Nanobody designs against a Flavobacteriales DUF4286 family protein

Target, a DUF4286 family protein from Flavobacteriales (possibly a single domain of it): MFIYNVTINVEDSIHEKWKKWMIEIHIPEVLETGCFLESRFSQVIVKEESGTTYSIQYLYNDKEDFKVYEQLYAEELRNKTEDLFGGKYVAFRTTLDIIDIKNKKSL

Starting binder, a nanobody (VHH) of 116 residues: QVQLQESGGGLVQPGGSLRLSCAASGDISSFLRMGWYRQSPGKQRELVATIHRGGKILHVYSVKGRFTISRENAKNAWYLQMNSLKPEDTGVYYCHAKDRDFRNSWGQGTQVTVSS

Folding the sequences together gives this model.
């Protein structure tokens, strides 16, 4: 199991529009590609000099799922973001190989 | 749950052509993607080509321009046309599908041998 993680800092001027667009349009479009099982959209809790930082984590089960996403869909979906919000956000992208998951058993 | 069956493998001379077929036991219209992998002796299984449900196609660099993937939803089938075959294309070719529940289905494999 793997995670495609996008860390993004968004300027205050676009923050509410961008967050609404992410939840209602962009994340659903990324999931509709069929490359990812689920998404988790979180705000990073830190002191910021400017803007607000978020993490969007997309879960996938095979390395080929992300290869398909990257080669067939990623540019198109990133261009939509750039067209709407270009110059007002900074993004950093990583892929994670999940080594271990532990669950505390409930009683 | 969907069963996959390859056909069309065989022995061919360098520069020759083969057409692989994959038949699915059920409806393929809801699959997220379907494709072809190959495994050469002593190597890991590798992607060759895939069609995503929106019709987007990926071929790996080593086969681009020589191999063509296609599908026929009405026949629950997809194909790999292999042209200009080289000895390095030798291997077992597997059809593959990923369904809407993210489950993988694999065929049993068909041998392709390109020998001078």

The site is largely helical, with a loop and the start of a strand running from G34 to L37 and another loop carrying N61 and D62. It combines acidic residues (E32, D62, E64, D65) with a more hydrophobic patch (V68, L72, Y73). The starting nanobody approaches it with all three CDRs and with its framework residues Y37 and L47. Both chains are numbered sequentially, so binder positions do not follow an antibody numbering scheme.

All structures and outcomes here are computed, and none has been checked by experiment. Each design is made from the baseline, meaning the best design so far, and is compared with it. Mutations are always in the binder.

Design 1. R53N shortens a CDR2 arginine that forms a salt bridge with the target's E32 and hydrogen bonds to its backbone. The design ranks about level with the baseline and is not kept. N53 retains the bond to the E32 backbone and adds one from its own backbone to the target's Y73, while the binder's F102 gains contact with the target's N61. These additions may offset the lost charge pair.

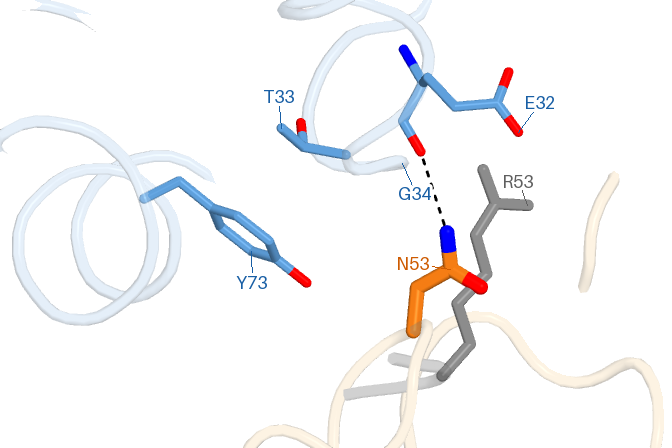
R53N near the target's E32, T33, G34 and Y73, with the old side chain in gray, the new one in orange and target residues in blue. Each close-up shows one of several predicted models, with close polar atoms joined by dashes; only those that persist from model to model count as bonds in the text.

Design 2. F102I replaces a CDR3 phenylalanine that lies against the target's G34, C35, F36 and L37 and makes a backbone hydrogen bond to N61. The mutation is predicted to be very damaging, and the baseline stands. The binder can no longer be placed reliably on the target. Isoleucine is also hydrophobic, so the likely problem is shape: a short, branched side chain cannot cover this stretch as a flat ring does.

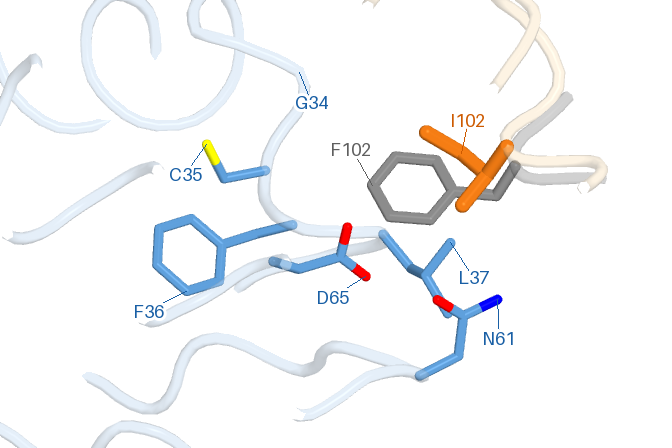
F102I beside the target's G34 to L37, N61 and D65.

Design 3. L58Y puts an aromatic ring in place of a CDR2 leucine that rests on the target's Q71. The modelled interaction is essentially unchanged, so leucine stays. Y58 touches L72 as well as Q71. There appears to be room for a larger side chain here, but the extra contact brings no evident benefit.

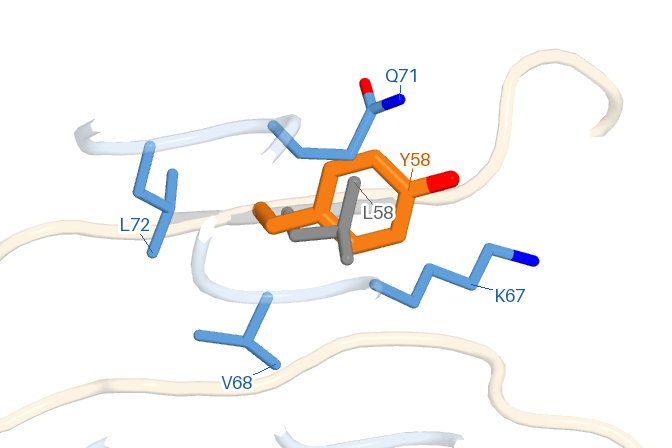
L58Y with the target's K67, V68, Q71 and L72.

Design 4. R53Q/K98S removes two positive charges. R53 pairs with the target's E32, and K98 in CDR3 forms salt bridges with D62 and D65 and a hydrogen bond to N61. This design ranks far worse and is dropped. No dependable binding mode emerges. Since design 1 tolerates an amide at position 53, suspicion falls on the loss of K98 from an acidic patch, although neither mutation is tested alone.

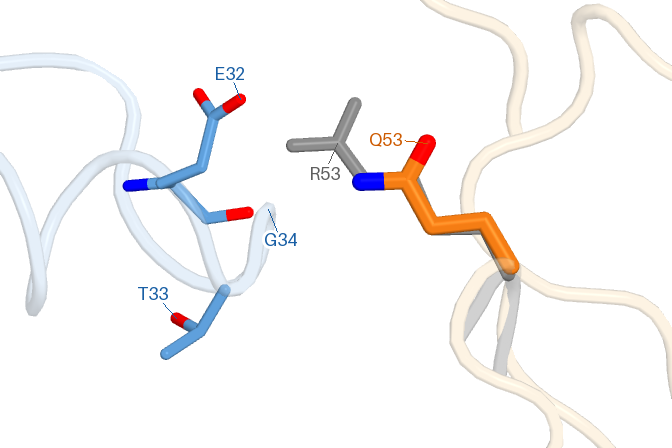
R53Q, overlaid on the baseline pose, near the target's E32, T33 and G34.

Design 5. K56Y/N104R changes a CDR2 lysine that lies along the target's L72 and Y73, and a CDR3 asparagine that hydrogen bonds to D62. The pair is expected to reduce affinity sharply and is not carried forward. The binder's position becomes uncertain, leaving no contacts to interpret. Tyrosine by a hydrophobic patch and arginine by an aspartate both look chemically reasonable, but either could be too bulky for its place.

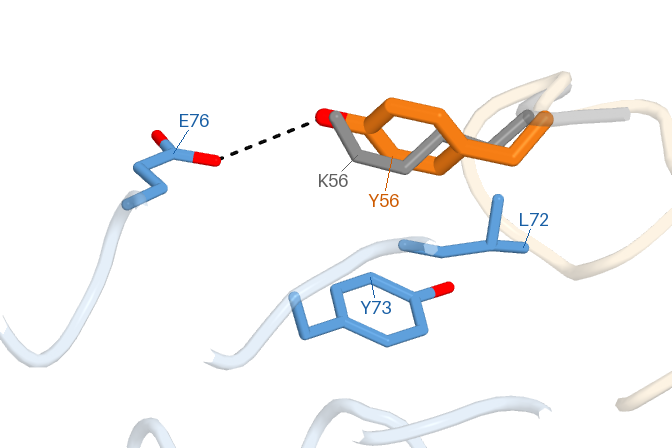
K56Y next to the target's L72, Y73 and E76.

Design 6. R33Y/H52T alters CDR1 and CDR2 together. The binder's R33 forms a salt bridge with the target's D65, while H52 sits against G34, V68 and Y73 and hydrogen bonds to Y73 and the T33 backbone. The modelled interaction gets much weaker, and the baseline is retained. The prediction does not settle on a pose. Tyrosine cannot supply the charge and threonine fills less space than histidine, so either or both may be responsible.

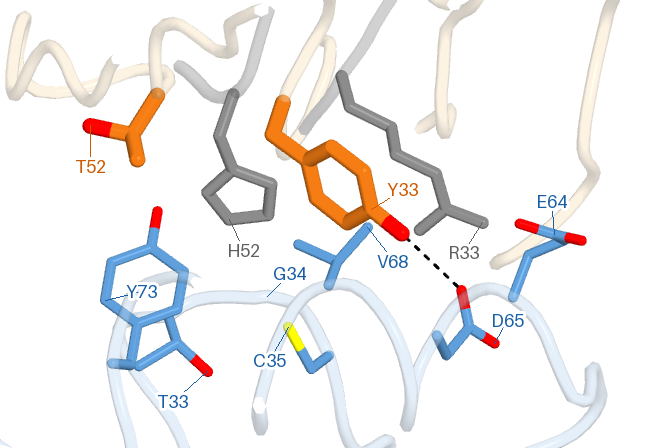
R33Y/H52T among the target's T33, G34, D65, V68 and Y73.

Design 7. K98H/N104K changes the CDR3 residues facing the target's acidic loop, where K98 reaches N61, D62 and D65 and N104 bonds to D62. The combination is expected to hurt badly and is discarded. Again there is no trustworthy pose. Histidine is shorter than lysine and mostly neutral, and a lysine at 104 apparently does not make up for it. The position of the charge may matter, or K104 may be harmful in itself.

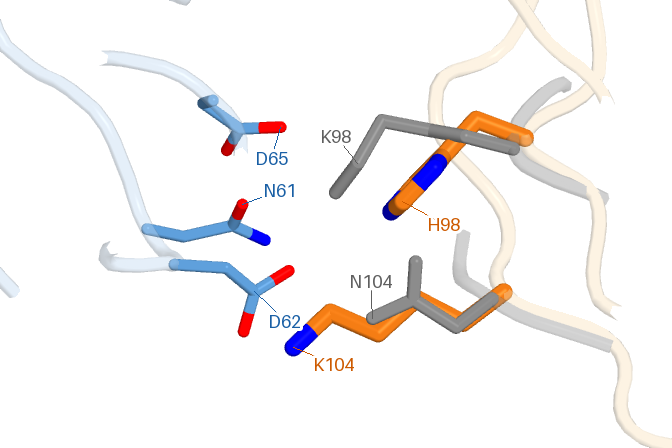
K98H/N104K, overlaid on the baseline pose, with the target's N61, D62 and D65.

Design 8. I57A/L58S shrinks two neighbouring CDR2 side chains. I57 only grazes the target's L72, and L58 rests on Q71. The design ranks better and becomes the baseline. The binder shifts, with S58 now against L72 and Y73 and A57 making no lasting contact. The binder's R33 gains a hydrogen bond to the G34 backbone, and its L47 now meets V68 and Q71. In exchange, H52 loses its contact with V68 and its hydrogen bond to Y73, and R53 loses its bond to the E32 backbone. Less bulk plausibly lets the nanobody settle more favorably against the helix, though the gain cannot be assigned to either mutation alone.

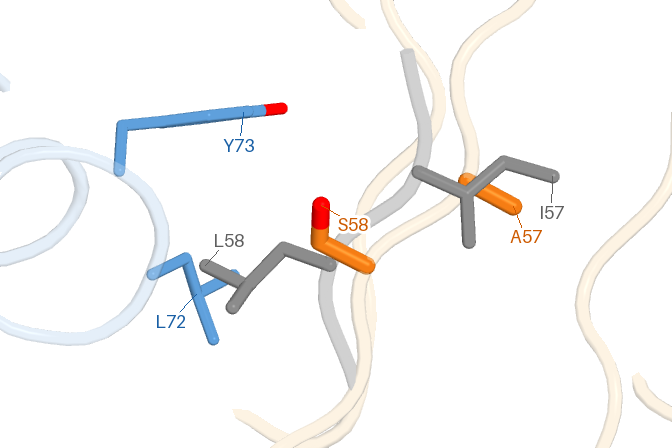
I57A/L58S by the target's L72 and Y73, with the earlier binder overlaid on the variant's pose.

Design 9. R33P replaces the CDR1 arginine, which now pairs with the target's D65, bonds to the G34 backbone and leans on V68. Predicted affinity falls steeply, so R33 stays. The complex has no well-defined arrangement. Proline offers neither the charge nor the hydrogen bond donors of arginine, and it may also distort the binder's backbone.

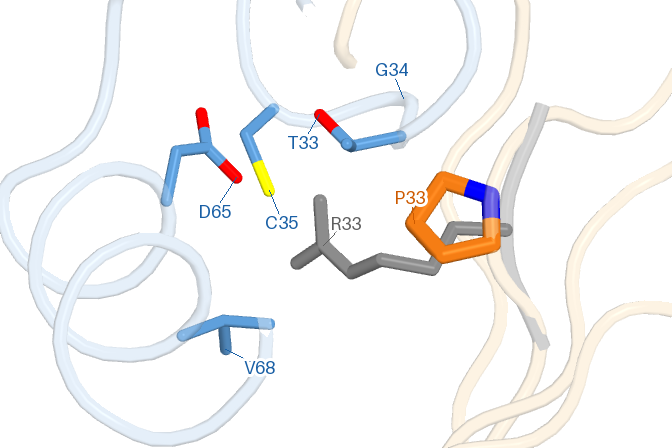
R33P, overlaid on the baseline pose, near the target's G34, D65 and V68.

Design 10. H59I/F102N mutates a CDR2 histidine that just brushes the target's L72, along with the phenylalanine that now covers C35, F36, L37, N61 and D65. The result ranks far below the baseline and is set aside. No reliable pose is found. Given design 2 and the marginal contact made by H59, trading the ring at 102 for a small polar side chain is the likelier cause, but this pair does not prove it.

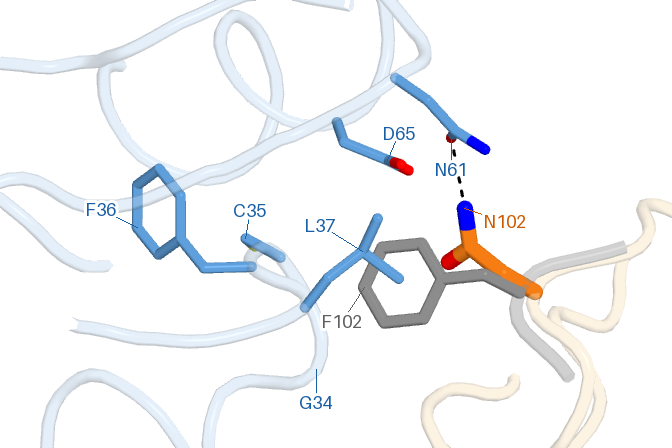
F102N beside the target's G34 to L37, N61 and D65.

Design 11. H59Y changes only the histidine at the edge of the target's L72. It is predicted to be tolerated, with no gain, and the baseline is unchanged. Tyrosine makes the same glancing contact, which suggests that this position contributes little to the interface.

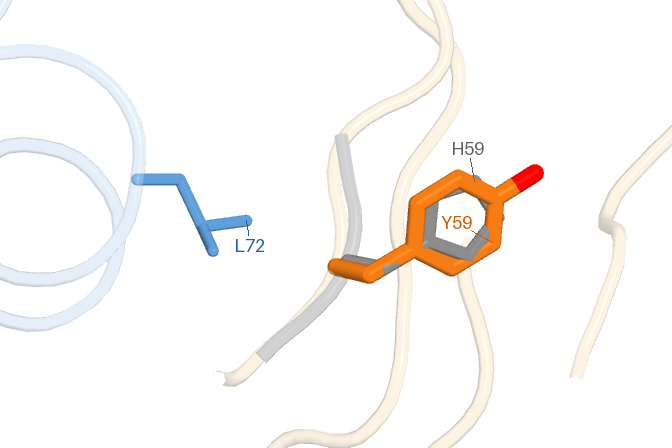
H59Y and the target's L72.

Design 12. N104Y enlarges the CDR3 asparagine that hydrogen bonds to the target's D62. The modelled interaction gets weaker, and N104 is kept. Y104 lies against D62 and E64 and hydrogen bonds to D65, and the backbone of the binder's G54 gains a bond to E32. However, F102 loses contact with C35, F36 and N61. The larger residue seems to make its own contacts at the expense of more valuable ones nearby.

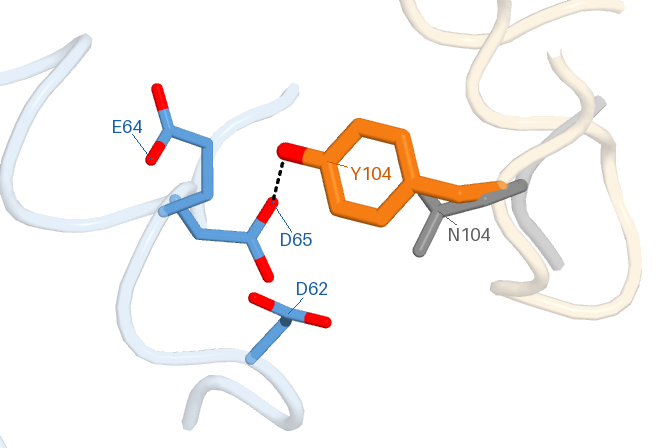
N104Y with the target's D62, E64 and D65.

Design 13. R33S/S58G trims the arginine that engages the target's G34, D65 and V68, and removes the serine side chain that sits on L72 and Y73. These mutations are expected to reduce affinity greatly, and neither is adopted. The binder has no convincing placement. Loss of R33 would fit designs 6 and 9, though glycine could also loosen CDR2.

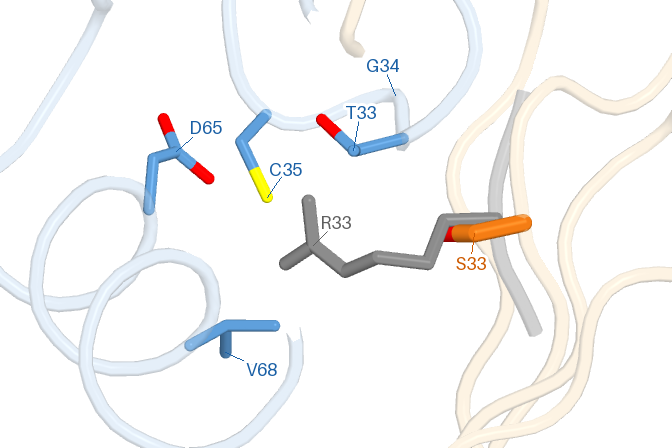
R33S near the target's T33, G34, C35, D65 and V68.

Design 14. K56R/F102H makes two fairly conservative changes. In this baseline, K56 forms a salt bridge with the target's E76, and F102 spans C35 to L37, N61 and D65. The design ranks much worse and goes no further. R56 keeps the bridge to E76 but comes close to the target's K80, which is also positive. H102 touches only L37 and lacks the backbone bond to N61. Charge repulsion and the poorer fit of a smaller, more polar ring could both contribute.

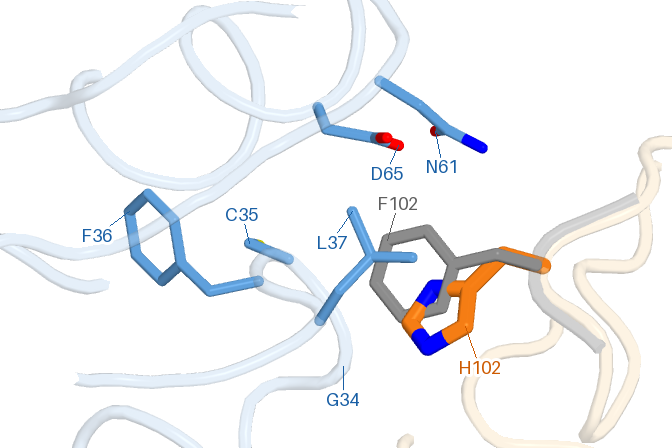
F102H beside the target's G34 to L37, N61 and D65.

Design 15. H59F places a nonpolar ring where histidine skims the target's L72. The ranking hardly moves, and histidine remains. F59 is no more engaged than the residue it replaces, so there is probably too little contact for added hydrophobicity to matter.

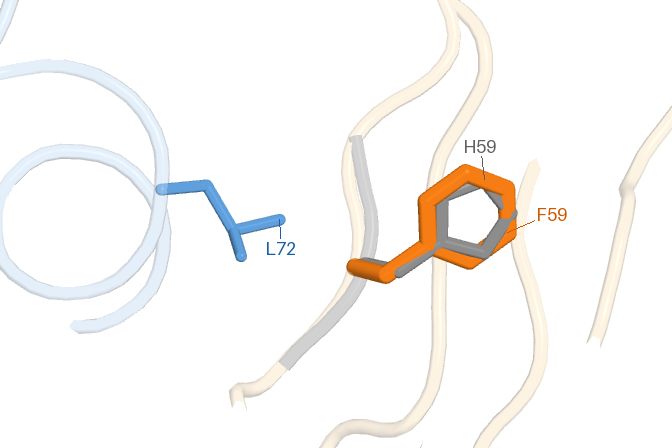
H59F and the target's L72.

Design 16. H52L replaces the CDR2 histidine, which now sits against the target's E32, T33 and Y73. The mutation is expected to enhance affinity, and this design becomes the baseline. L52 nestles against T33 and Y73. Histidine has had no hydrogen bond to Y73 since the shift in design 8, so a nonpolar side chain may suit the spot better, fitting against the threonine methyl and tyrosine ring without burying unpaired polar atoms.

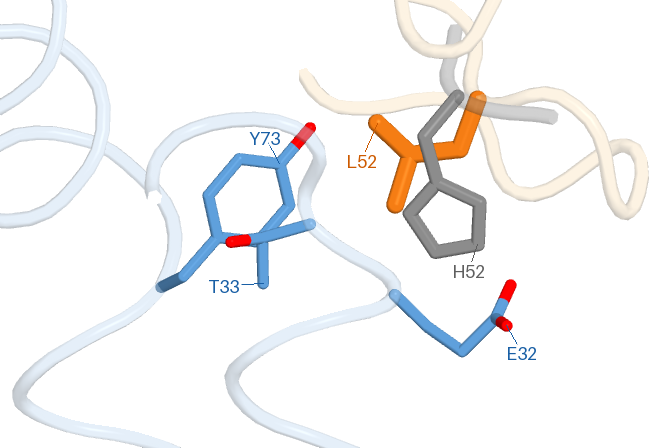
H52L among the target's E32, T33 and Y73.

Design 17. L32Y enlarges a CDR1 leucine that has only slight contact with the target's G34. It is expected neither to help nor to hurt, and is not taken up. Y32 stays just as peripheral, with the ring apparently finding nothing more to engage.

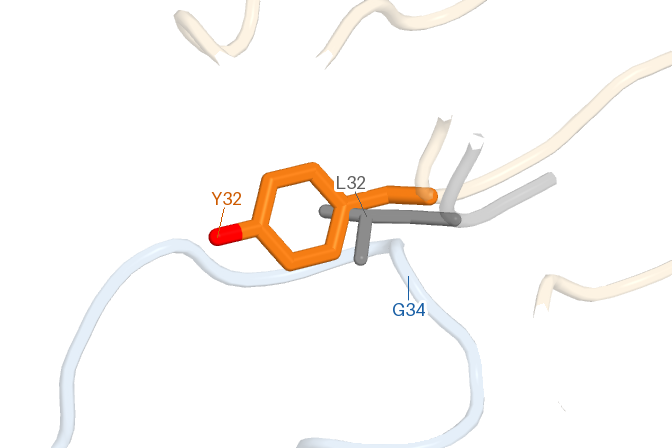
L32Y near the target's G34.

Design 18. L32I/R53N combines a change to that same leucine by the target's G34 with replacement of the arginine that pairs with E32. This ranks worse than the baseline, which is kept. I32 sits more firmly on G34, but N53 has no steady contact with the target. In design 1, asparagine makes hydrogen bonds that may compensate for the salt bridge, and here they are absent. That could explain the different outcome, although I32 may share the responsibility.

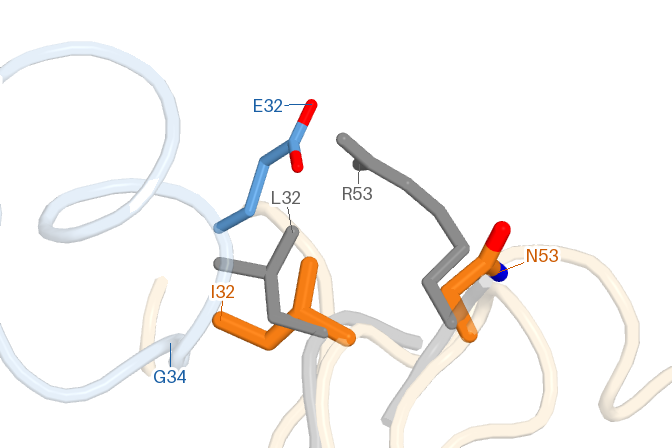
L32I/R53N with the target's E32 and G34.

Design 19. H59L tries an aliphatic side chain in place of the histidine bordering the target's L72. The modelled interaction stays about the same, as does the baseline. Like tyrosine and phenylalanine, leucine only brushes L72, consistent with a position on the rim of the interface.

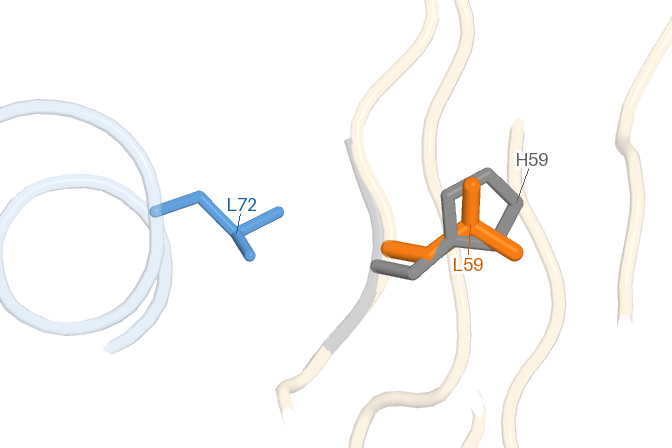
H59L and the target's L72.

The best design overall is design 16, which carries H52L/I57A/L58S. It ranks far better than the starting nanobody, and its predicted interface is of moderate confidence.

Final binder: QVQLQESGGGLVQPGGSLRLSCAASGDISSFLRMGWYRQSPGKQRELVATILRGGKASHVYSVKGRFTISRENAKNAWYLQMNSLKPEDTGVYYCHAKDRDFRNSWGQGTQVTVSS

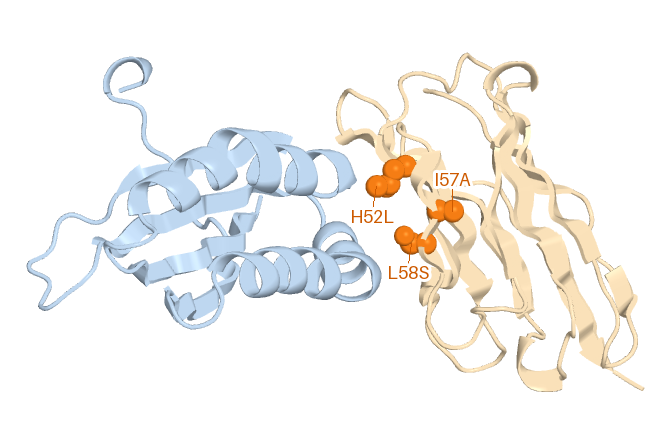
The whole final complex, with the target in pale blue, the binder in pale orange and side chains that differ from the start as orange spheres.

The predictions favor a binder that lays a hydrophobic ring across the target's G34 to L37 and presents long, positive side chains to D65. Here those are F102, R33 and K98, and every design that replaces one of them ranks far worse. The evidence is direct for F102I and R33P, while K98 is only changed in pairs. Binder N104 supplies a compact hydrogen bond partner for the target's D62, and extra bulk there appears to disturb F102.

Against the target's T33, L72 and Y73, the predictions favor leucine at binder position 52, together with small residues at 57 and 58. In that arrangement the binder's L47 and T50 also meet the helix around L72, and its Y37 hydrogen bonds to E64. Binder R53 and K56 pair with the target's E32 and E76 and are reasonable to keep, though neither is shown to be essential. Rim positions 32 and 59 accept the single mutations tried without predicted benefit. The changes to avoid are removing the charges facing D65, replacing the ring at 102 with a branched or polar residue, and adding bulk at 104.